Client: My target is bacterial dihydroorotase: MKKLFLTLFFLSFCFLIQAQEKPEIGDELVINAPNGLKYNHIAFPKLNFLVKRGKLANYKNVYGNKVIVDEVISEDNGSSYVVLKKKNGKKFFGILSEVKANYNKSIKSGELSTTNP
The starting minibinder is: DKEIVAEAIKSIFDILITKDKKERSRKINDAIVFVMNKIDEIGKPSPQVNMLYAALDILEILDDLND

Structure prediction before any mutation:
């Protein structure tokens, strides 16, 4: 009895953690300013490359942009990656129609946020 | 080096034969990220980097056409 209850409790706890971290296709997110000079959890191009390509000297053009989750890629190790497209249909930095992000770390770090208060 | 350029070219051919629009778009964007990262890793002017920039131009065109 006690061993079965502990096993069920542990399994339930694991499900709760996974469910709280799971994004859905169609979810709307907002890109925020990074904590430092670059994004750690969103796979944007490096600034040096963007400057060489004649693009931007900084990431300010993506601040406040709304993005839509186009695909969710769940990993067995508990990581969830999302494929993001800009809500307005334009390319990131004029180059990428989509980017990949670690969903949980992006939310936790504040690099991404939900649009709903 | 030559293997990096060959991989970029293989990615372009794989994109061209992919029929599913969504899968093709994903492959295009993955290839763009791969090429950009390799250009940055090499970091020096070279014939290989020039070919990678050409591949990048092709990939950007393919992405525009895929819409």
């Amino acid at each position: 009895m006690k061993k079965l209850f502990l096993t069920l409790f542990f399994l339930s706890f694991c499900f709760l953690i996974q469910a709280q971290e799971k994004p859905e296709i169609g979810d709307e997110l907002v890109i925020n300013a990074p904590n430092g000079l670059k994004y750690n959890h969103i796979a944007f191009p490096k600034l040096n490359f963007l400057v060489k390509r004649g693009k931007l000297a900084n990431y300010k053009n993506v601040y406040g942009n709304k993005v839509i989750v186009d695909e969710v890629i769940s990993e067995d190790n508990g990581s969830s990656y999302v494929v993001l497209k800009k809500k307005n249909g334009k390319k990131f930095f004029g180059i990428l129609s989509e980017v990949k992000a670690n969903y949980n770390k992006s939310i936790k770090s504040g690099e991404l946020s939900t649009t709903n208060p | 080096d030559k293997e990096i350029v060959a991989e970029a070219i293989k990615s372009i051919f794989d994109i061209l034969i992919t029929k599913d629009k969504k899968e093709r778009s994903r492959k295009i964007n993955d290839a763009i990220v791969f090429v950009m990262n390799k250009i940055d890793e090499i970091g020096k002017p070279s014939p290989q980097v020039n070919m990678l920039y050409a591949a990048l131009d092709i990939l950007e065109i393919l992405d525009d056409l895929n819409d």
How does it sit on the target?

Consultant: The prediction cannot place it with any confidence, so there are no reliable contacts to describe. Every structure and every effect on binding we discuss is computed, not measured. Each round changes the running best and is compared with it.

Client: The first round is K22→E/R26→E in the binder's second helix, together with Y53→L in its third. None has a known partner. Any binding penalty?

Consultant: Yes, a penalty is predicted, and the starting design remains the running best. The variant has no settled position either, so contacts cannot explain the result or single out one change.

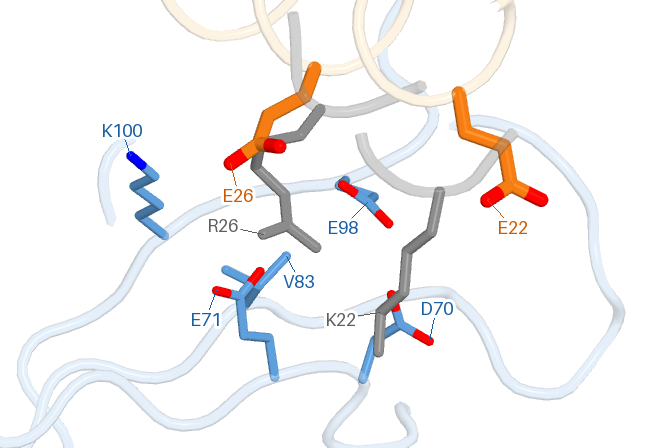
Binder changes R26→E/K22→E are shown near target D70, E71 and K100, with old side chains gray, new ones orange and target residues blue. These views use one predicted model apiece and draw its polar contacts as dashes; the text goes by what most predictions agree on, which may be fewer bonds.

Client: Rate Y53→K on its own, again with no established contact for the tyrosine.

Consultant: Very beneficial, by prediction, and it becomes the running best. The binder now has a defined position, with its K53 resting against target F49. Lysine's carbon chain may cover that ring while its charged tip stays in water, though this contact hardly explains so large a gain.

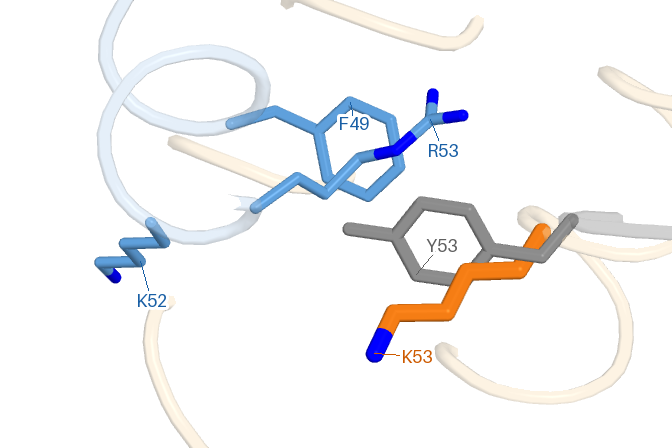
Binder change Y53→K is shown with target F49, K52 and R53.

Client: Binder D63, in the third helix, forms a salt bridge with target K91 and a hydrogen bond to target S97. If I introduce D63→Q, does binding go down?

Consultant: Yes, predicted binding drops sharply, so we keep aspartate for now. The glutamine lies against target K91 and hydrogen bonds to it and to the backbone of target I95. Giving up the charge pair probably matters, and binder S25 also loses its hydrogen bond to target E98.

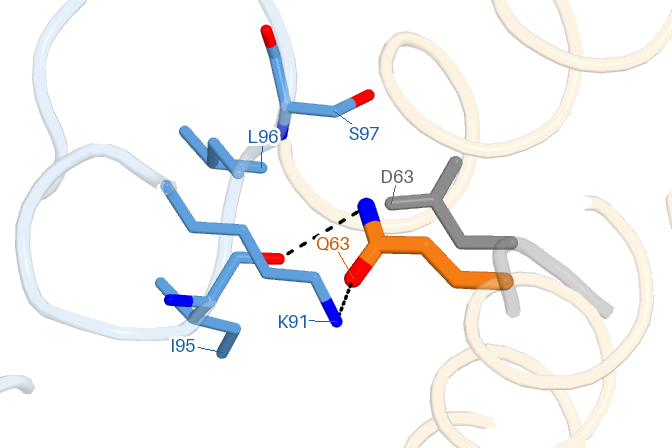
Binder change D63→Q is shown with target K91, I95, L96 and S97.

Client: Next is N29→M/V35→T/D63→Q. In the second helix, binder N29 touches target L96 and E98 and hydrogen bonds to target S97 and the backbone there, while binder V35 has no lasting contact. Binder D63 is as before. Any penalty?

Consultant: None; the prediction is a gain, and all three enter the running best. Binder M29 lies across target V83, E98, V99 and K100, and binder T35 still has no steady partner. Binder Q63 now nestles against target L96 and S97, hydrogen bonding to S97 and to the backbone of I95 and S97. Binder R26 also reaches target E71 and V83, and binder D67 bonds to target S97.

Since D63→Q hurts alone, its surroundings evidently matter. Perhaps methionine adds nonpolar contact while freeing the target's loop for glutamine, but no single change can take the credit.

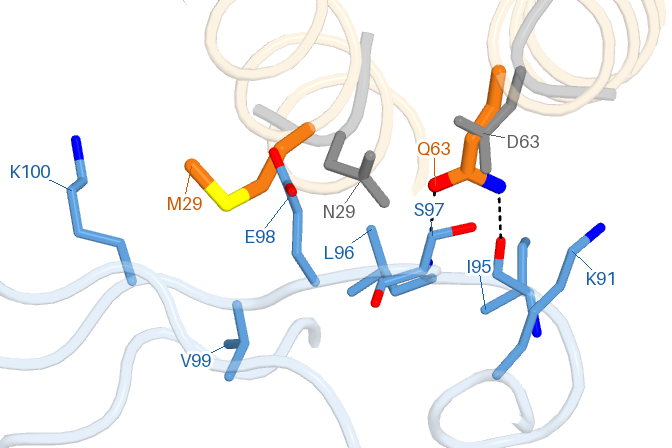
Binder changes N29→M/D63→Q are shown with target K91 and the stretch from I95 to K100.

Client: Binder L56, in the third helix, sits against target F49 and I95. How do you rate L56→I?

Consultant: Very harmful, the model suggests, so leucine stays. The binder no longer has a reliable placement. Isoleucine is just as greasy but branches next to the backbone, which may spoil both the fit and the helix.

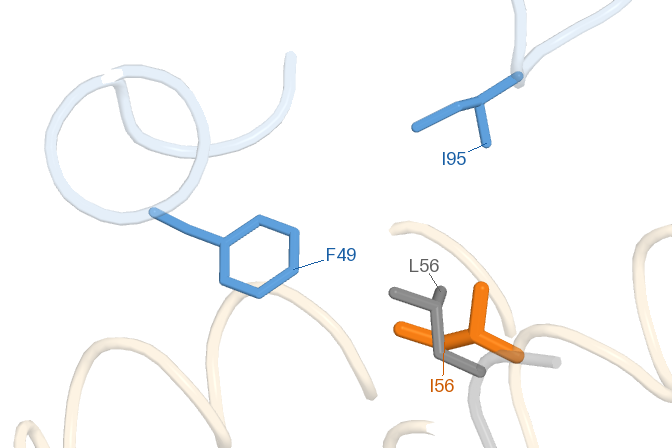
Binder change L56→I is shown with target F49 and I95.

Client: Binder I32, in the second helix, touches target I95 and L96. If I introduce I32→F, does binding go down?

Consultant: Yes, it is expected to fall steeply, and we retain isoleucine. The complex becomes uncertain. A rigid aromatic ring is probably too bulky for the space beside that target loop.

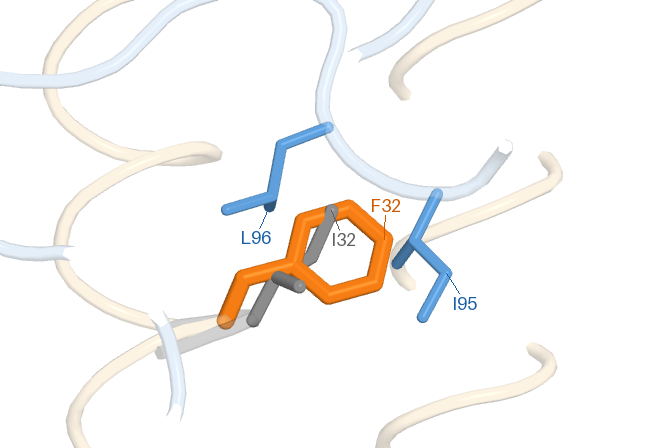
Binder change I32→F is shown with target I95 and L96.

Client: On the same helix, binder D30 makes a salt bridge with target K100. Any penalty from D30→E?

Consultant: Yes, a large computed penalty, so D30 stays. The glutamate only grazes target K100. Binder K22 also loses touch with target E71, and binder R26 stops resting on target E71 and V83. The charge is unchanged, so the extra length likely misplaces the acid and unsettles this end of the helix.

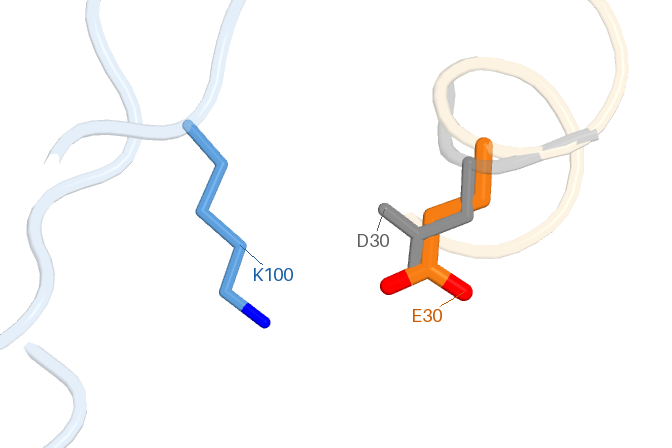
Binder change D30→E is shown with target K100.

Client: Back to binder L56, which rests on target F49 and I95. Rate L56→K.

Consultant: Strongly harmful in the prediction, and the running best is unchanged. No dependable arrangement emerges. Lysine would put a charge between nonpolar side chains, where shedding water is probably costly.

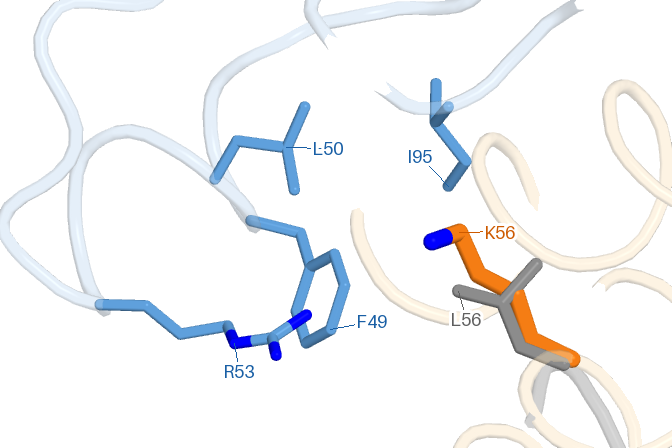
Binder change L56→K, laid onto the earlier design's pose, is shown with target F49, L50, R53 and I95.

Client: Binder M36, in the second helix, contacts target P45, L50 and I95. With M36→L, does binding go down?

Consultant: No, predicted binding goes up, and this is the new running best. Leucine keeps those partners and adds target F49. Its branched, less flexible side chain plausibly fills this hydrophobic patch more snugly.

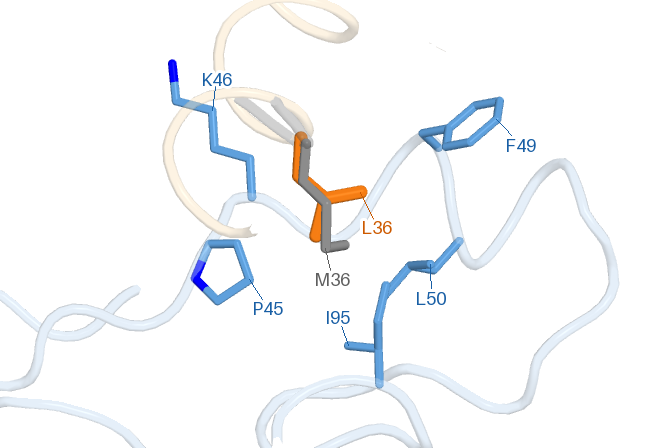
Binder change M36→L is shown with target P45, K46, F49, L50 and I95.

Client: Binder Q63 lies along target L96 and S97, hydrogen bonding to S97 and the loop's backbone. Any penalty from Q63→E?

Consultant: Yes, a heavy one is predicted, so glutamine remains. The model cannot settle the binder in place. Glutamate has a similar shape but cannot donate hydrogen bonds to backbone carbonyls. The shorter aspartate is favored earlier, with different neighbors, so I would not infer that this position always rejects acids.

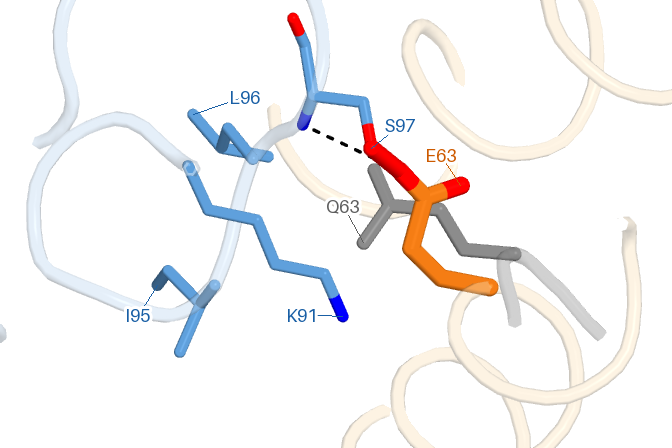
Binder change Q63→E is shown with target K91, I95, L96 and S97.

Client: Rate R26→K/L36→G/D57→E. Binder R26 pairs with target E71 and lies over I73 and V83. Binder L36 fills the patch around target F49, and binder D57, in the third helix, just brushes target R53.

Consultant: Very harmful, most likely, according to the prediction, and none is kept. The binder's position becomes unclear. Glycine removes a nonpolar side chain and tends to weaken helices, which makes it a suspect, but the three effects cannot be separated.

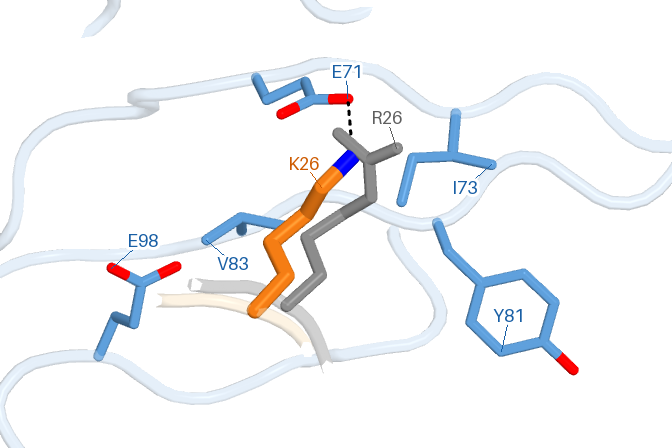
Binder change R26→K is shown with target E71, I73, Y81, V83 and E98.

Client: Binder M29 currently lies on target E98, V99 and K100. If I introduce M29→W, does binding go down?

Consultant: Yes, modelled binding plunges, so we keep methionine. There is no trustworthy placement. A slim, flexible chain can follow this strand's surface, whereas tryptophan's broad rings probably cannot.

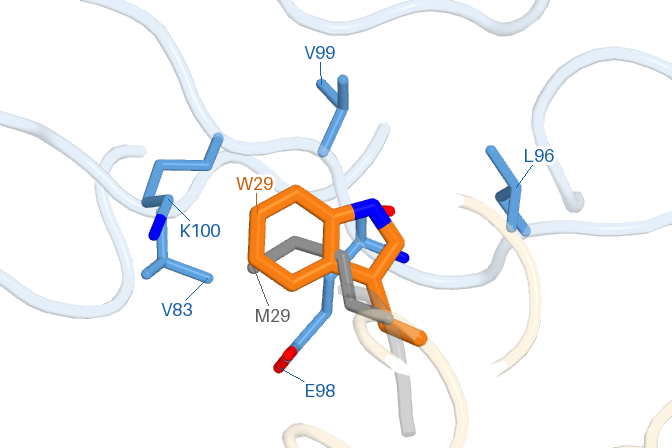
Binder change M29→W is shown with target V83, L96, E98, V99 and K100.

Client: Any penalty from L56→Y, replacing the binder leucine against target F49 and I95?

Consultant: Yes, a severe predicted penalty, and leucine stays. Again the binder finds no clear position. With isoleucine, lysine and tyrosine all faring badly, the site seems to need leucine's particular shape as well as its nonpolar character.

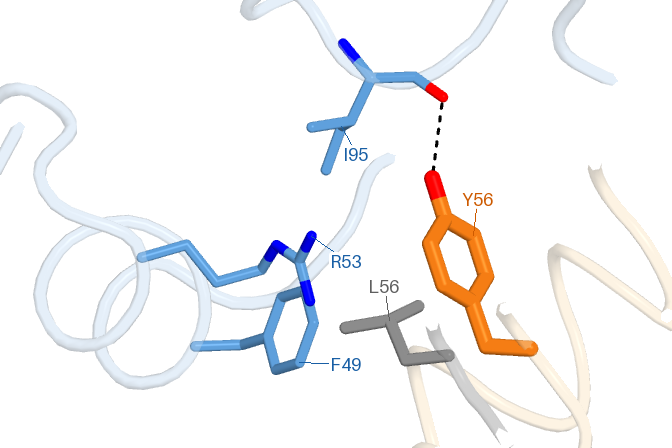
Binder change L56→Y is shown with target F49, R53 and I95.

Client: Rate D57→E by itself. The binder's aspartate makes only marginal contact with target R53.

Consultant: Harmful, by computation, so it is set aside. The longer glutamate forms no salt bridge with that arginine and has no steady target contact at all. Such a small difference in contacts does not really explain the decline.

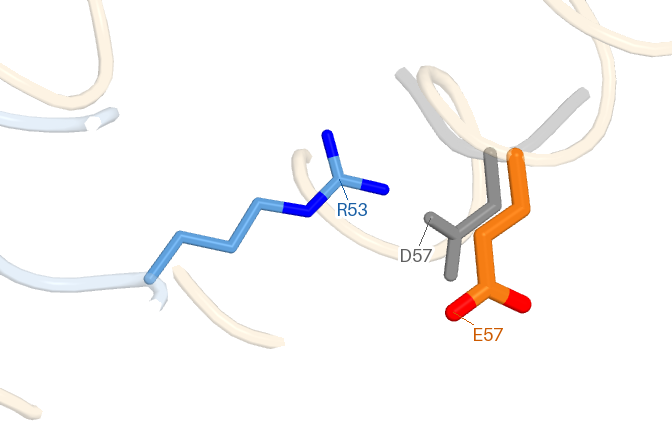
Binder change D57→E is shown with target R53.

Client: If I introduce M29→R, where the binder's methionine covers target E98, V99 and K100, does binding go down?

Consultant: Yes, it is predicted to drop, and M29 stays. Arginine touches target E98 and V99 and gains a salt bridge with E98. However, it leaves target K100, and binder R26 no longer lies against target E71, I73 and V83. The new charge pair apparently does not repay that lost packing.

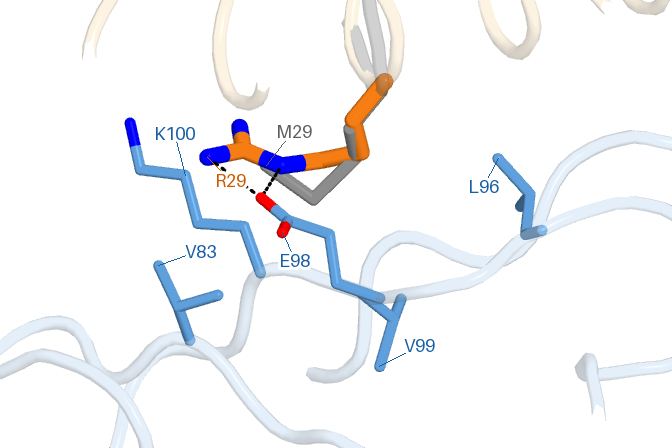
Binder change M29→R is shown with target V83, L96, E98, V99 and K100.

Client: Now S25→N/D30→H/V33→T, all in the second helix. Binder S25 hydrogen bonds to target E98, binder D30 pairs with target K100, and binder V33 touches target P45 and L96. Any penalty?

Consultant: Yes, the computed loss is large, and none goes forward. The docking becomes unreliable. Histidine removes the negative charge, threonine brings a hydroxyl into a nonpolar contact, and asparagine alters the hydrogen bond's reach. Any of these could contribute.

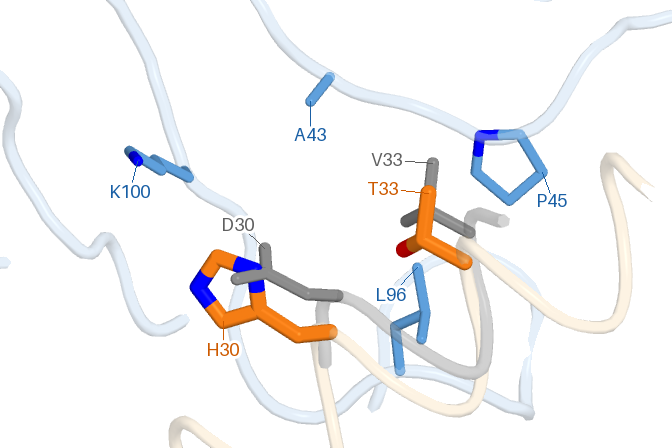
Binder changes V33→T/D30→H are shown with target A43, P45, L96 and K100.

Client: Binder K22, early in the second helix, forms a salt bridge with target D70 and leans on E71. Rate K22→N.

Consultant: Very harmful, the model indicates, so lysine is retained. The binder cannot be placed reliably. Asparagine is short and neutral, and likely offers this acidic target strand neither the reach nor the charge it favors.

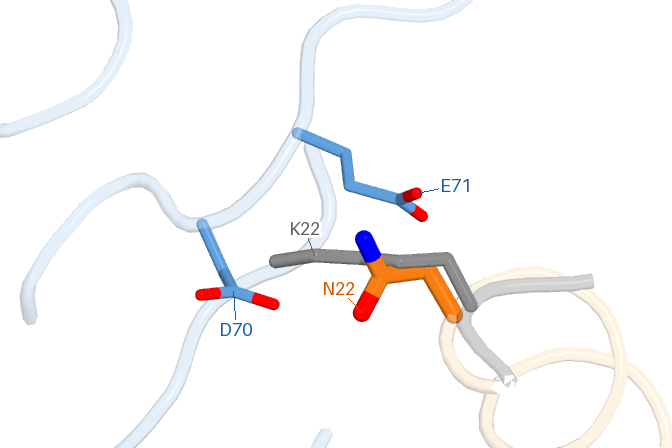
Binder change K22→N, laid onto the earlier design's pose, is shown with target D70 and E71.

Client: Binder R26 bridges to target E71 and spans I73 and V83. With R26→I, does binding go down?

Consultant: Yes, expected binding falls, and we stay with arginine. Isoleucine only skims target I73, V83 and E98. Binder K22 switches its salt bridge from target D70 to E71, and binder L36 loses target L50. Arginine probably suits this mixed surface because its long chain covers nonpolar residues while its tip meets the acid.

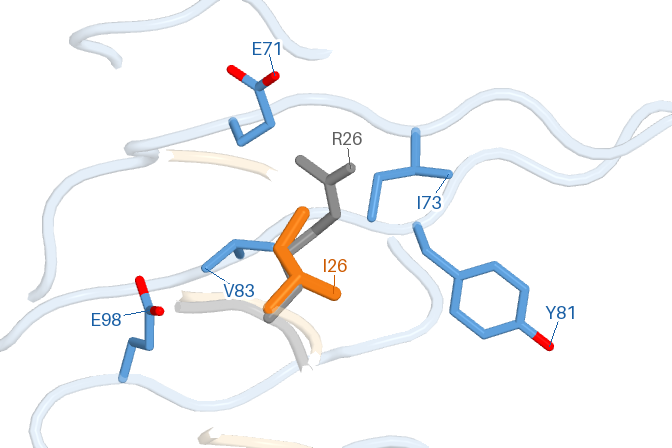
Binder change R26→I is shown with target E71, I73, Y81, V83 and E98.

Client: Binder N37, in the second helix, hydrogen bonds to the backbone of target K46. Any penalty from N37→E?

Consultant: Yes, a large one is predicted, so asparagine stays. The binder loses its defined position. Despite the nearby target lysine, the useful partner seems to be the backbone, which may need a short amide that can donate a hydrogen bond.

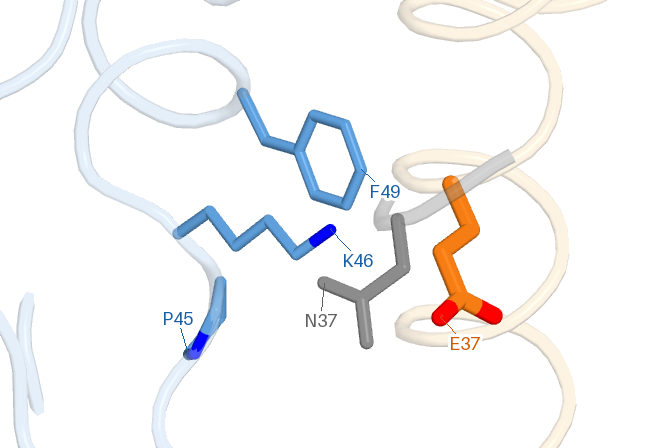
Binder change N37→E is shown with target P45, K46 and F49.

Client: Which design is best overall?

Consultant: The one carrying N29→M/V35→T/M36→L/Y53→K/D63→Q. Its predicted binding is far better than the start's, and its modelled interface is confident.
Its sequence is: DKEIVAEAIKSIFDILITKDKKERSRKIMDAIVFTLNKIDEIGKPSPQVNMLKAALDILEILQDLND

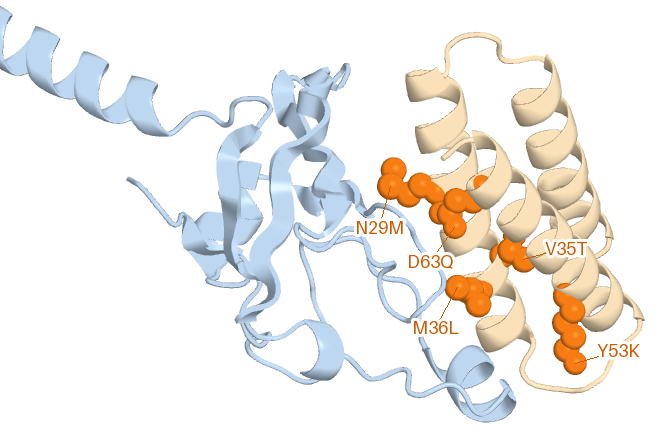
The whole final complex is shown with the target pale blue, the binder pale orange and side chains that differ from the start as orange spheres.

Client: What does this target want from a binder?

Consultant: The predictions favor a closely fitted nonpolar center. Binder I32, V33, L36, I39 and L56 cover target P45, F49, L50, I95 and L96, with leucine preferred at 36 and 56. Lysine at binder position 53 borders target F49, and flexible methionine at 29 follows target E98 to K100.

Around that center, they favor long positive side chains at binder 22 and 26 for target D70 and E71, and a short acid at 30 for target K100. Amides at binder 37 and 63 meet the target's backbone, although glutamine at 63 is favored only alongside the changes that accompany it. Binder D40, E60 and D64 pair with target K46, R53 and K91 in the model, but no round tests them.

The predictions argue against aromatic bulk at binder 29, 32 and 56, a positive charge at 29 or 56, and glutamate at 30, 37, 57 or 63. Even a conservative swap can be costly here, so length and branching deserve as much care as charge.